User: The target is an Enterococcus AraC effector-binding domain-containing protein: MQIEQILKPEQWVVSMSTHISYEHLPKYIGTAFAELSAYIQKNEAQLVGTPYISYLNLDESGQAKDELQHVEIGFPVERLLPSTARFQAYQQPAYHAVRTVFIGDYEVLTEPYQELLQAIKELNGIFAQRSYEYFLTDSSIPLEQQETMIELAYMPKERSTILE

The starting design is a 76-residue minibinder: SIKEDREDFQRFFFFGLNYFMRFSKRYLPKEEIIREARAHGRLFKRLNREGFPDDPEAALFDYDAEVERELELFFR

Predicted complex (target, then binder):
């Protein structure tokens, strides 16, 4: 599996977030895309990147800390939009990440997450306990060839004069 | 521009539909996926009418037909 180390630049996003079970998450995603799309259109803003699903409160092993997932559905946009009770618009800060493209039908993404966590360890980084997932292919691609970009955010450890 | 706004809105429809179907395959039975995909299309159809009321190009985009095509491809 090919893993890249990247620095994601700061960007404007507009998002919705919630705490929700995996069983109910798909309906929330559909609703969030509709409502965020309408909000962006109402503000005459432009999408400048791929919408994402972010898991915000993972444990150190990449698992949810409890039964409910803390998720954010986000749309990168060209400028800061107003926030409302439903929509959080903000400048997403820059972050370090390791990323890979998972190829295949949707199953539990445990293996890619574990490999990315191992890569963070090898970089002597600290997993920031957040992930971002992006669907890169549309429905014209067979399910077993679908591509999903997975990013795990990490904090680099300061390089110091620590000697063994 | 209105054209860029219309095209972005249609792209958001496909993003939302694809995220929903691909994520839900693991958790929902097929019948529920189909029902919710159609509801997604109806929601976007309504939002399209509200957001682009005087745009004849926006009125030509058939959200219901696109949902059926995406479902056929997804469950093929």
């Amino acid at each position: 599996m090919q893993i890249e180390q990247i620095l994601k630049p700061e960007q404007w996003v507009v998002s919705m977030s919630t705490h929700i079970s995996y069983e109910h998450l798909p309906k929330y995603i559909g609703t969030a895309f509709a409502e965020l799309s309408a909000y962006i259109q109402k503000n005459e803003a432009q999408l400048v990147g791929t919408p994402y699903i972010s898991y915000l409160n993972l444990d150190e092993s990449g698992q949810a800390k409890d039964e409910l997932q803390h998720v954010e559905i986000g749309f990168p946009v060209e400028r800061l939009l107003p926030s409302t009770a439903r929509f959080q618009a903000y400048q997403q800060p820059a972050y370090h990440a390791v990323r890979t493209v998972f190829i295949g039908d949707y199953e539990v993404l445990t293996e890619p997450y574990q490999e990315l966590l191992q890569a963070i360890k090898e970089l002597n980084g600290i997993f920031a306990q957040r992930s971002y997932e992006y669907f890169l292919t549309d429905s014209s691609i067979p399910l077993e060839q679908q591509e999903t970009m997975i990013e795990l955010a990490y904090m680099p450890k300061e390089r110091s004069t620590i000697l063994e | 521009s209105i054209k860029e706004d219309r095209e972005d809105f249609q792209r958001f429809f496909f993003f939302g539909l694809n995220y929903f179907m691909r994520f839900s395959k693991r958790y929902l039975p097929k019948e529920e996926i189909i029902r919710e995909a159609r509801a997604h299309g109806r929601l976007f159809k309504r939002l399209n009418r509200e957001g682009f009321p005087d745009d004849p190009e926006a009125a030509l985009f058939d959200y219901d037909a696109e949902v059926e095509r995406e479902l056929e491809l997804f469950f093929r």

Where does it sit?

Reply: Binder helix 1 lies along a hydrophobic patch that includes target Ile29, Phe33, Ile53 and Phe135, ending near acidic Asp105 and Glu107. Helix 2 meets the target helix around Ala34, and helix 4 reaches the target loop around Ser139. All structures and mutation effects here come from computational prediction, not measurement. Each variant is compared with the incumbent, the best design so far.

User: Binder Phe23, in helix 1, touches target Tyr22, Leu25, Pro26 and Ile29. With Phe23→Val, would the complex be more or less stable?

Reply: Much more stable, by prediction, so this becomes the incumbent. Val23 keeps target Ile29 and reaches Tyr106 and Phe135, while binder Lys25 gains a salt bridge to target Glu107. The smaller side chain probably lets this end of the helix settle better.

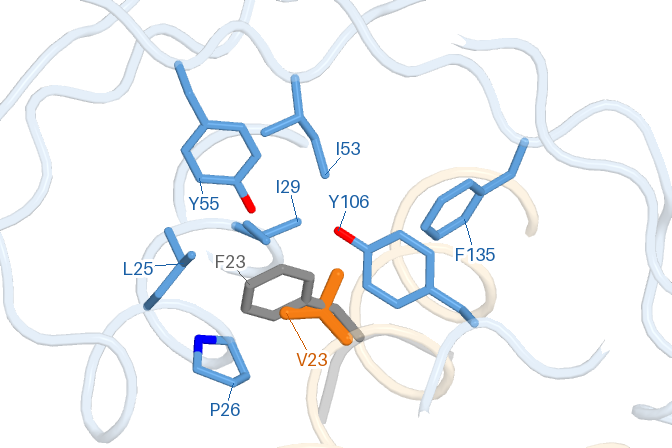
Phe23→Val, with the old side chain gray, the new one orange, and target residues including Ile29, Tyr106 and Phe135 blue. In every panel, a dashed line is a polar contact in that particular model; the discussion ignores those that don't recur across predictions.

User: In helix 2, His40 touches target Gly30 and binder Leu47 touches target Ala34 and Ala38; in helix 4, Leu73 meets target Ser139. Is His40→Arg with Leu47→His and Leu73→Ala an upgrade?

Reply: No, it's a large predicted downgrade. Arg40 hydrogen-bonds to target Lys27 and Thr31, His47 stays against both alanines, and Ala73 only grazes the serine. Polar histidine may suit those alanines poorly, but the mutations aren't separated.

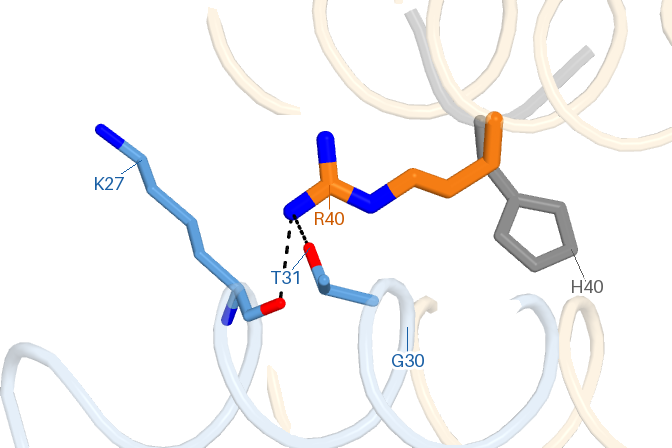
His40→Arg beside target Lys27, Gly30 and Thr31.

User: In helix 1, Arg11 grazes target Leu47, while Tyr19 contacts target Phe33, Pro51, Ile53 and Phe135, with hydrogen bonds to the target backbone. Is Arg11→Tyr with Tyr19→Leu enhancing, neutral or detrimental for affinity?

Reply: Strongly detrimental, as modelled. Tyr11 finds no lasting partner. Leu19 stays in the hydrophobic patch, adding target Ile29 but losing Pro51 and the hydrogen bonds. Its short, branched shape may fit poorly, though Tyr11 could share the blame.

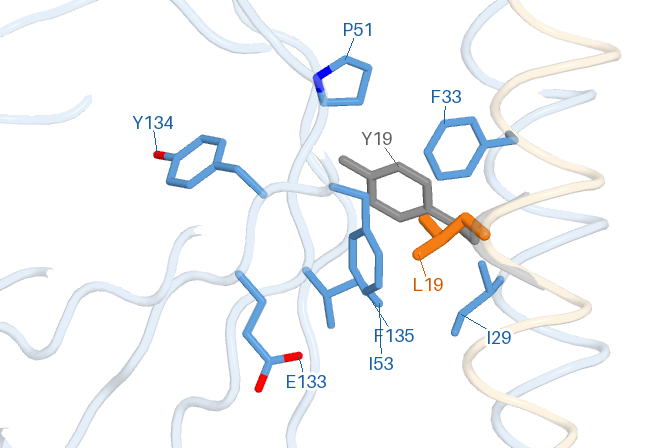
Tyr19→Leu among target Ile29, Phe33, Pro51, Ile53 and Phe135.

User: Also in helix 1, Phe20 rests on target Pro26 and Lys27, and Arg22 lies against target Phe135 and hydrogen-bonds to Gln146. What's the likely effect of Phe20→Met with Arg22→Tyr?

Reply: A loss in predicted binding. Met20 keeps only target Pro26, and the new tyrosine trades arginine's partners for target Leu143. Losing arginine's long polar reach is a plausible cause, though it isn't isolated.

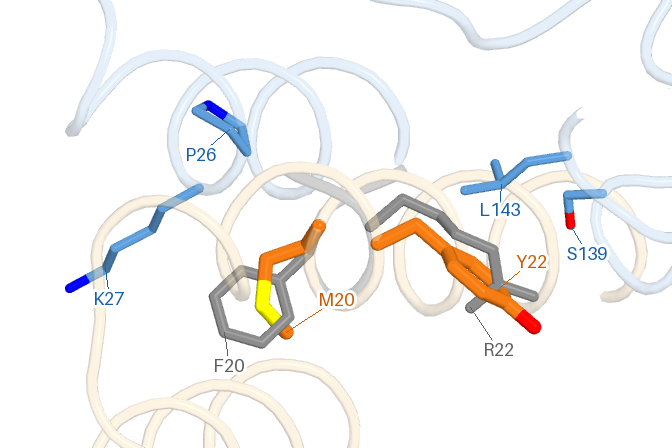
Arg22→Tyr and Phe20→Met near target Pro26, Lys27 and Leu143, with the old binder laid onto the new pose.

User: Binder Lys25, late in helix 1, forms salt bridges with target Asp105 and Glu107 and touches Leu143. True or false: Lys25→Tyr would favor binding.

Reply: False; it is expected to disfavor binding strongly. Tyr25 retains target Leu143 but neither salt bridge, suggesting that this acidic loop wants a positive charge.

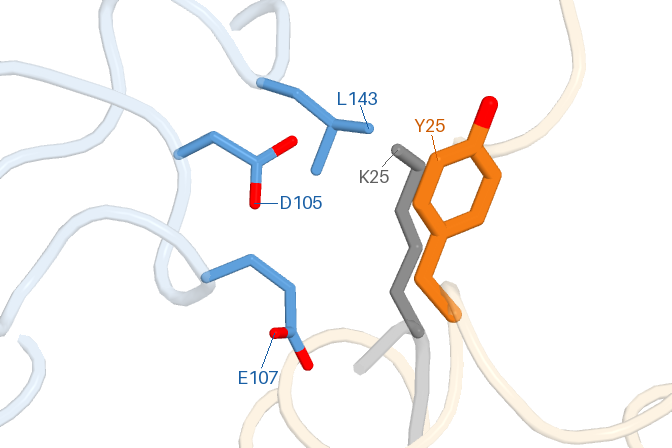
Lys25→Tyr beside target Asp105, Glu107 and Leu143.

User: Phe9 in helix 1 touches target Ser37, and Phe44 in helix 2 touches target Ala34. Do Phe9→Ser and Phe44→Ile make a better binder?

Reply: No, a far worse one by prediction. Its placement is too uncertain to read contacts from. The rings may support both the interface and the binder's own fold.

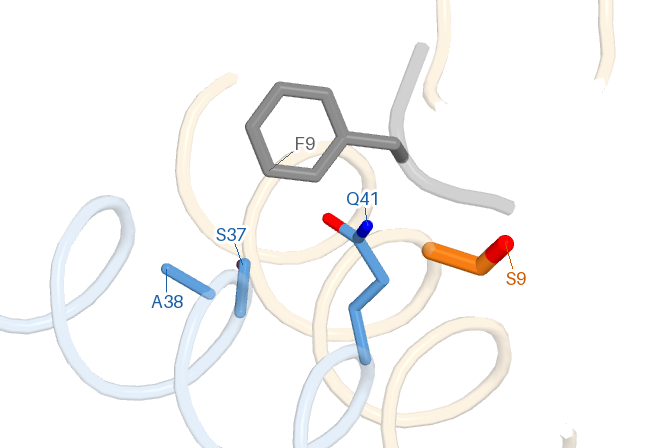
Phe9→Ser near target Ser37, Ala38 and Gln41, with the variant laid onto the earlier design's pose.

User: Binder Lys25 pairs with the acidic loop, and terminal Arg76 hydrogen-bonds to the backbone of target Ser139. Would Lys25→Leu with Arg76→Val make the complex more or less stable?

Reply: Far less stable, as computed. Neither new residue holds a target contact. Losing the charge at position 25 is the likelier cause, given the tyrosine variant.

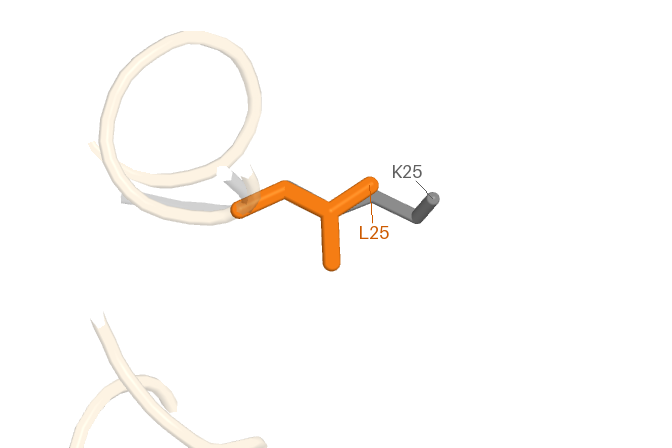
Lys25→Leu, with the old binder laid onto the new pose and no target residue close enough to draw.

User: Binder Phe9 touches target Ser37, Lys25 bridges the two acids, and neighboring Arg26 contacts target Tyr106, Glu107 and the Leu109 backbone. Is Phe9→Arg with Lys25→Arg and Arg26→Gln an upgrade?

Reply: No, it's a steep predicted downgrade. Arg25 preserves both salt bridges, but Gln26 keeps only target Glu107. Arg9 turns to target Gln41, which loses binder Gly51 and Phe52. Suspicion therefore falls on positions 9 and 26.

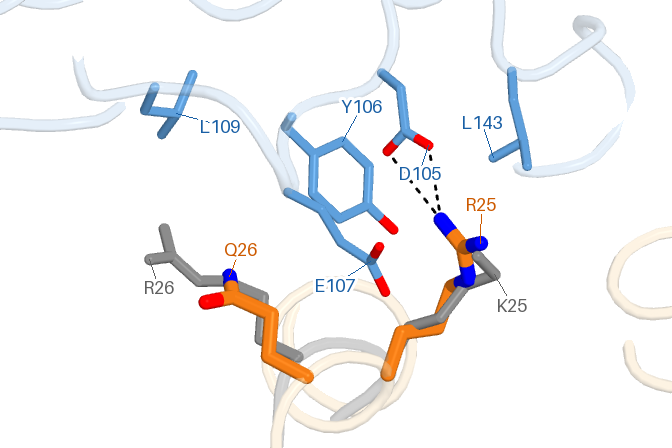
Lys25→Arg and Arg26→Gln beside target Asp105, Tyr106, Glu107 and Leu109.

User: Phe12 in helix 1 contacts target Ser37, Leu47 and Phe75; the binder's own Leu47 covers target Ala34 and Ala38. How would you classify Phe12→Leu with Leu47→Ile?

Reply: Neutral for predicted affinity, so the incumbent stays. Both replacements keep the same partners, suggesting some freedom in hydrophobic shape.

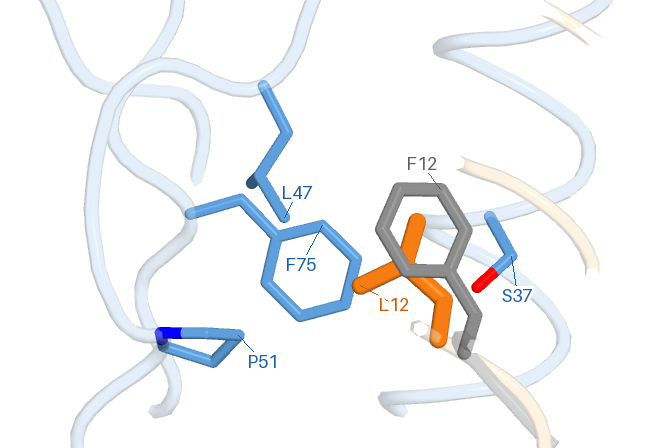
Phe12→Leu among target Ser37, Leu47 and Phe75.

User: Glu70 in helix 4 hydrogen-bonds to target Ser139. What's the likely effect of Glu70→Asp?

Reply: Likely no real change in modelled binding, and it isn't kept. The shorter acid makes the same hydrogen bond, which may explain the tolerance.

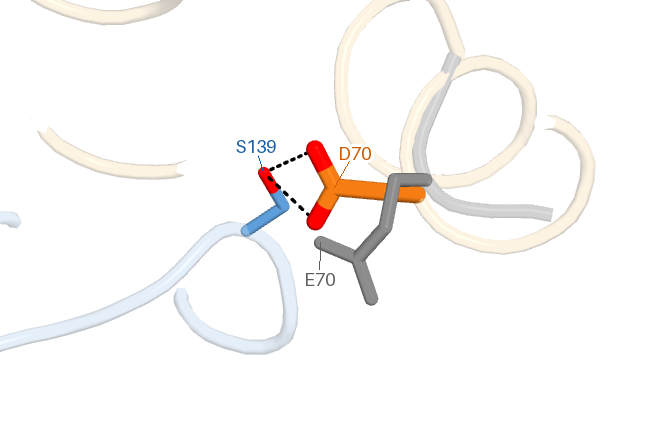
Glu70→Asp beside target Ser139.

User: Asp5, early in helix 1, grazes target Gln46, and binder Phe12 still contacts target Ser37, Leu47 and Phe75. True or false: Asp5→Arg with Phe12→Leu would favor binding.

Reply: True, by prediction, and both join the incumbent. Leu12 keeps those partners, while Arg5 hydrogen-bonds to target Gln41 and lies against Glu44. A positive residue near that acid plausibly helps, especially as Leu12 appeared in a neutral variant, but Arg5 isn't tested alone.

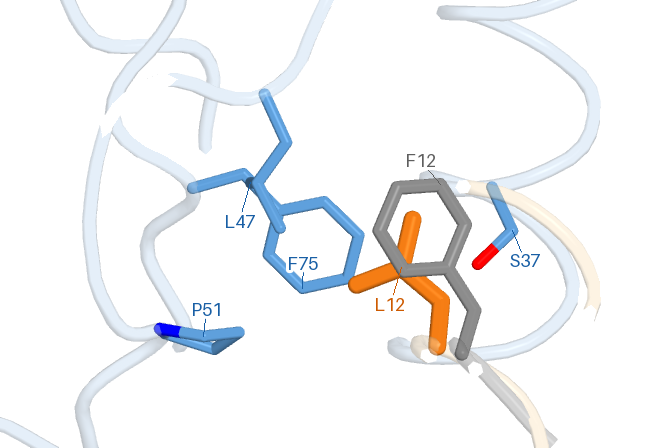
Phe12→Leu with target Ser37, Leu47, Pro51 and Phe75.

User: Binder Asp8 hydrogen-bonds to the backbone of target Leu47, and Leu12, a turn along helix 1, has the partners just described. Do Asp8→Met and Leu12→Val make a better binder?

Reply: No, it's predicted to be about the same, so neither stays. Met8 touches target Ile40, Gln46 and Leu47, while Val12 exchanges target Leu47 for Phe33. Added packing may offset lost hydrogen bonding.

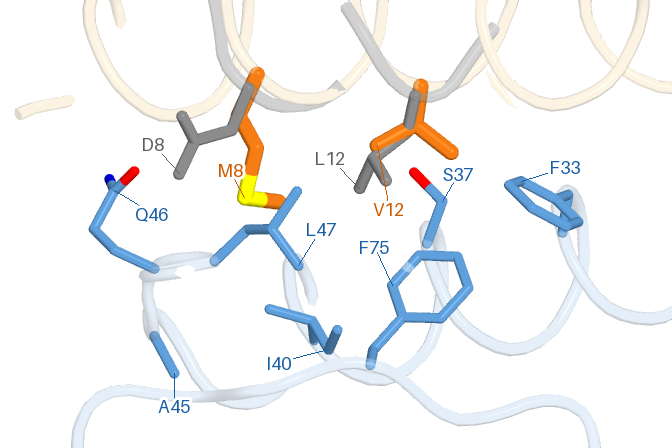
Leu12→Val and Asp8→Met among target Phe33, Ile40, Leu47 and Phe75.

User: In helix 1, Phe15 contacts target Phe33, Thr50 and Pro51, Phe20 contacts target Pro26 and Lys27, and Ser24 also meets Pro26. With Phe15→Met, Phe20→Leu and Ser24→Gly, would the complex be more or less stable?

Reply: More stable, as modelled, and all three carry forward. Met15 keeps target Pro51, Leu20 keeps Pro26, and Gly24 hardly reaches it. Binder Val23 gains target Leu25, and binder Leu28 gains target Glu23. Less bulk may let the helix seat better, though no single mutation can take the credit.

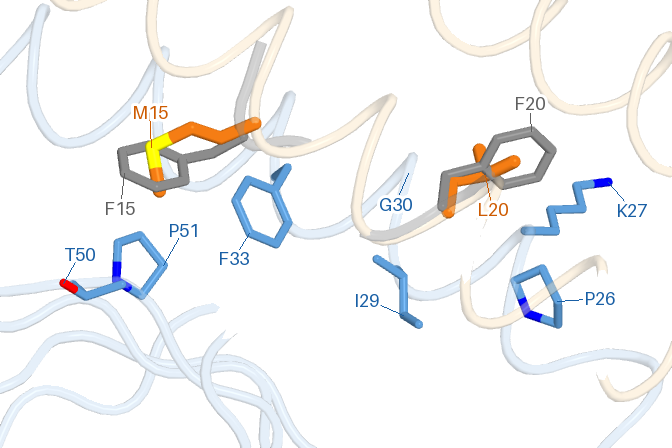
Phe15→Met and Phe20→Leu near target Pro26, Lys27, Phe33 and Pro51.

User: Asn18 in helix 1 hydrogen-bonds to the backbone of target Thr137, and Glu36 in helix 2 touches target Lys27. Is Asn18→Met with Glu36→Asp an upgrade?

Reply: No, it's a predicted sideways move, and the incumbent stands. Asp36 keeps its partner. Met18 swaps the hydrogen bond for contact with target Phe135 and Asp138, perhaps an even trade.

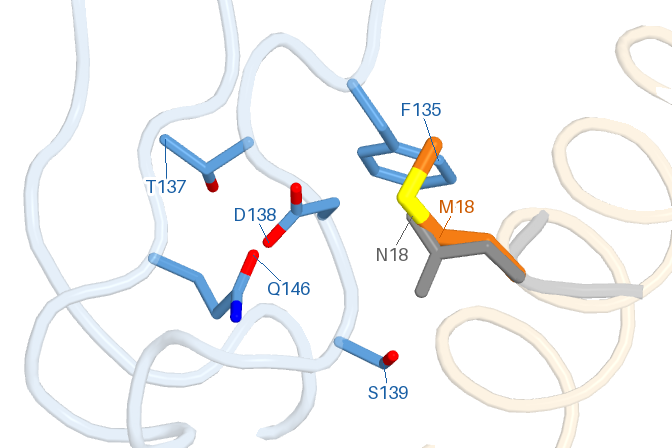
Asn18→Met beside target Phe135, Thr137 and Asp138.

User: Asp64 in helix 4 has no persistent target contact. Is Asp64→Glu enhancing, neutral or detrimental?

Reply: Neutral, as computed, and it isn't adopted. Glu64 keeps the charge and also stays clear of the target, which probably explains the result.

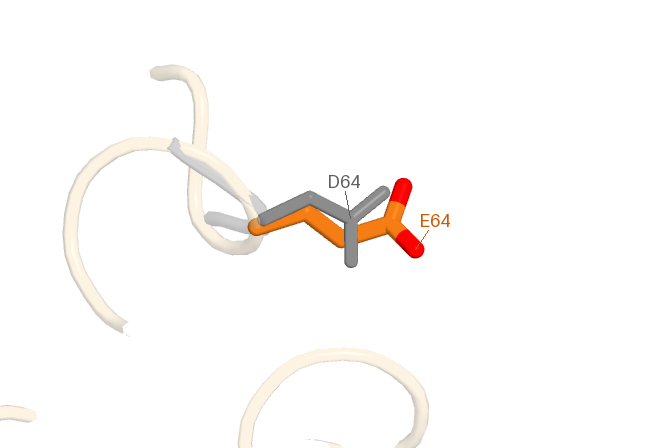
Asp64→Glu, with no target residue close enough to draw.

User: Binder Leu73 rests on target Ser139, and binder Arg76 hydrogen-bonds to the backbone of target Ser139 and Ser140. What's the likely effect of Leu73→Ser with Arg76→Ile?

Reply: No real change in binding is expected, and neither is kept. Ser73 only brushes the target loop and Ile76 lets go, so these contacts seem to contribute little.

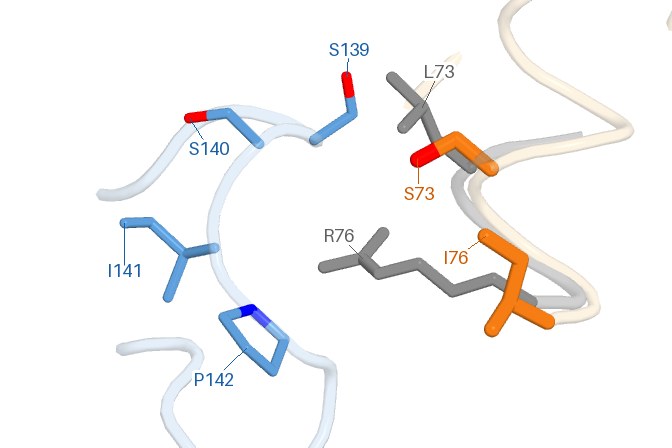
Arg76→Ile and Leu73→Ser near target Ser139 and Ser140.

User: Binder Tyr19 sits in the hydrophobic patch, hydrogen-bonded to the backbone of target Pro51 and Phe135, and binder Leu73 touches target Ser139. True or false: Tyr19→Met with Leu73→Tyr would favor binding.

Reply: False; predicted binding is essentially unaffected, and the incumbent stays. Tyr73 makes little contact. Met19 loses the hydrogen bonds but nestles among target Ile29, Phe33, Tyr52, Ile53 and Phe135. Flexible methionine may fill this space better than leucine, making those bonds dispensable.

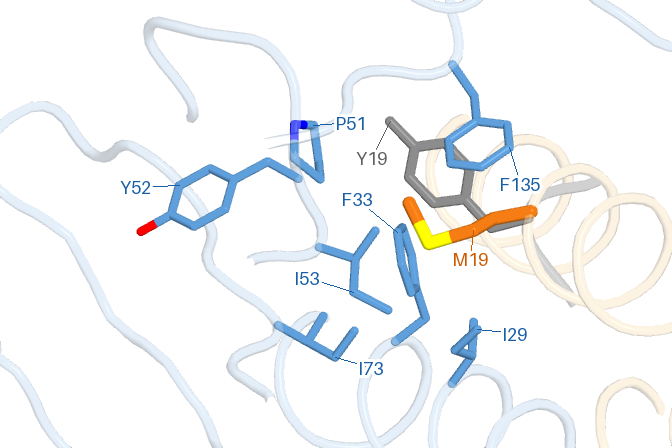
Tyr19→Met among target Ile29, Phe33, Tyr52, Ile53 and Phe135.

User: Binder Lys25 pairs with target Asp105 and Glu107, and Tyr27, ending helix 1, touches target Tyr22. Do Lys25→Arg and Tyr27→Phe make a better binder?

Reply: No, it's no different by prediction, so neither is retained. Arg25 keeps both salt bridges and Phe27 keeps the ring contact. Positive charge appears to matter more at position 25 than which residue supplies it.

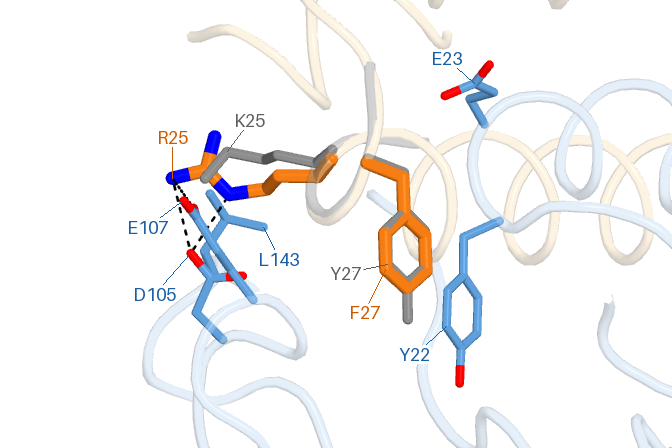
Lys25→Arg and Tyr27→Phe near target Tyr22, Asp105 and Glu107.

User: Which design ranks best overall?

Reply: The incumbent carrying Asp5→Arg, Phe12→Leu, Phe15→Met, Phe20→Leu, Phe23→Val and Ser24→Gly. It has a confidently modelled interface and far better predicted binding than the start: SIKERREDFQRLFFMGLNYLMRVGKRYLPKEEIIREARAHGRLFKRLNREGFPDDPEAALFDYDAEVERELELFFR

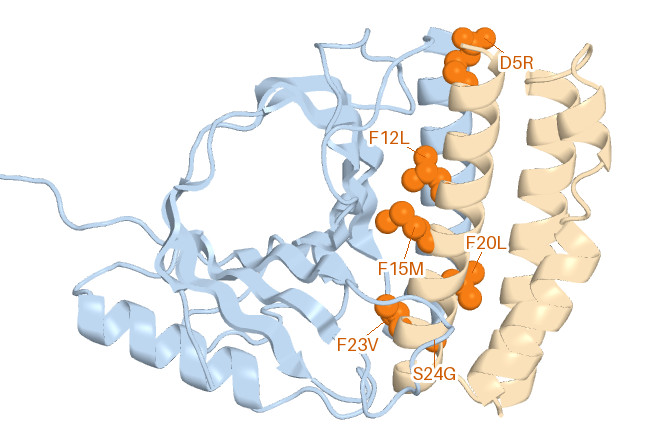
The final complex, with the target pale blue, the binder pale orange, and side chains that differ from the start as orange spheres.

User: What does this target want from a binder?

Reply: The predictions favor an interface carried by helix 1. The clearest preferences are compact valine at binder position 23, against target Ile29, Tyr106 and Phe135, and lysine or arginine at 25, facing target Asp105 and Glu107. Binder position 19 accepts tyrosine or methionine, and 12 accepts several hydrophobic sizes.

Less directly, combined mutations favor arginine at binder position 5, smaller residues at 15, 20 and 24, and keeping Phe9, Arg22, Arg26 and Phe44. The helix 4 contacts with target Ser139 look forgiving. The predictions argue against a bulky ring at 23 or an uncharged residue at 25 and, more tentatively, against leucine at 19 or more polar replacements on helix 2's contact face.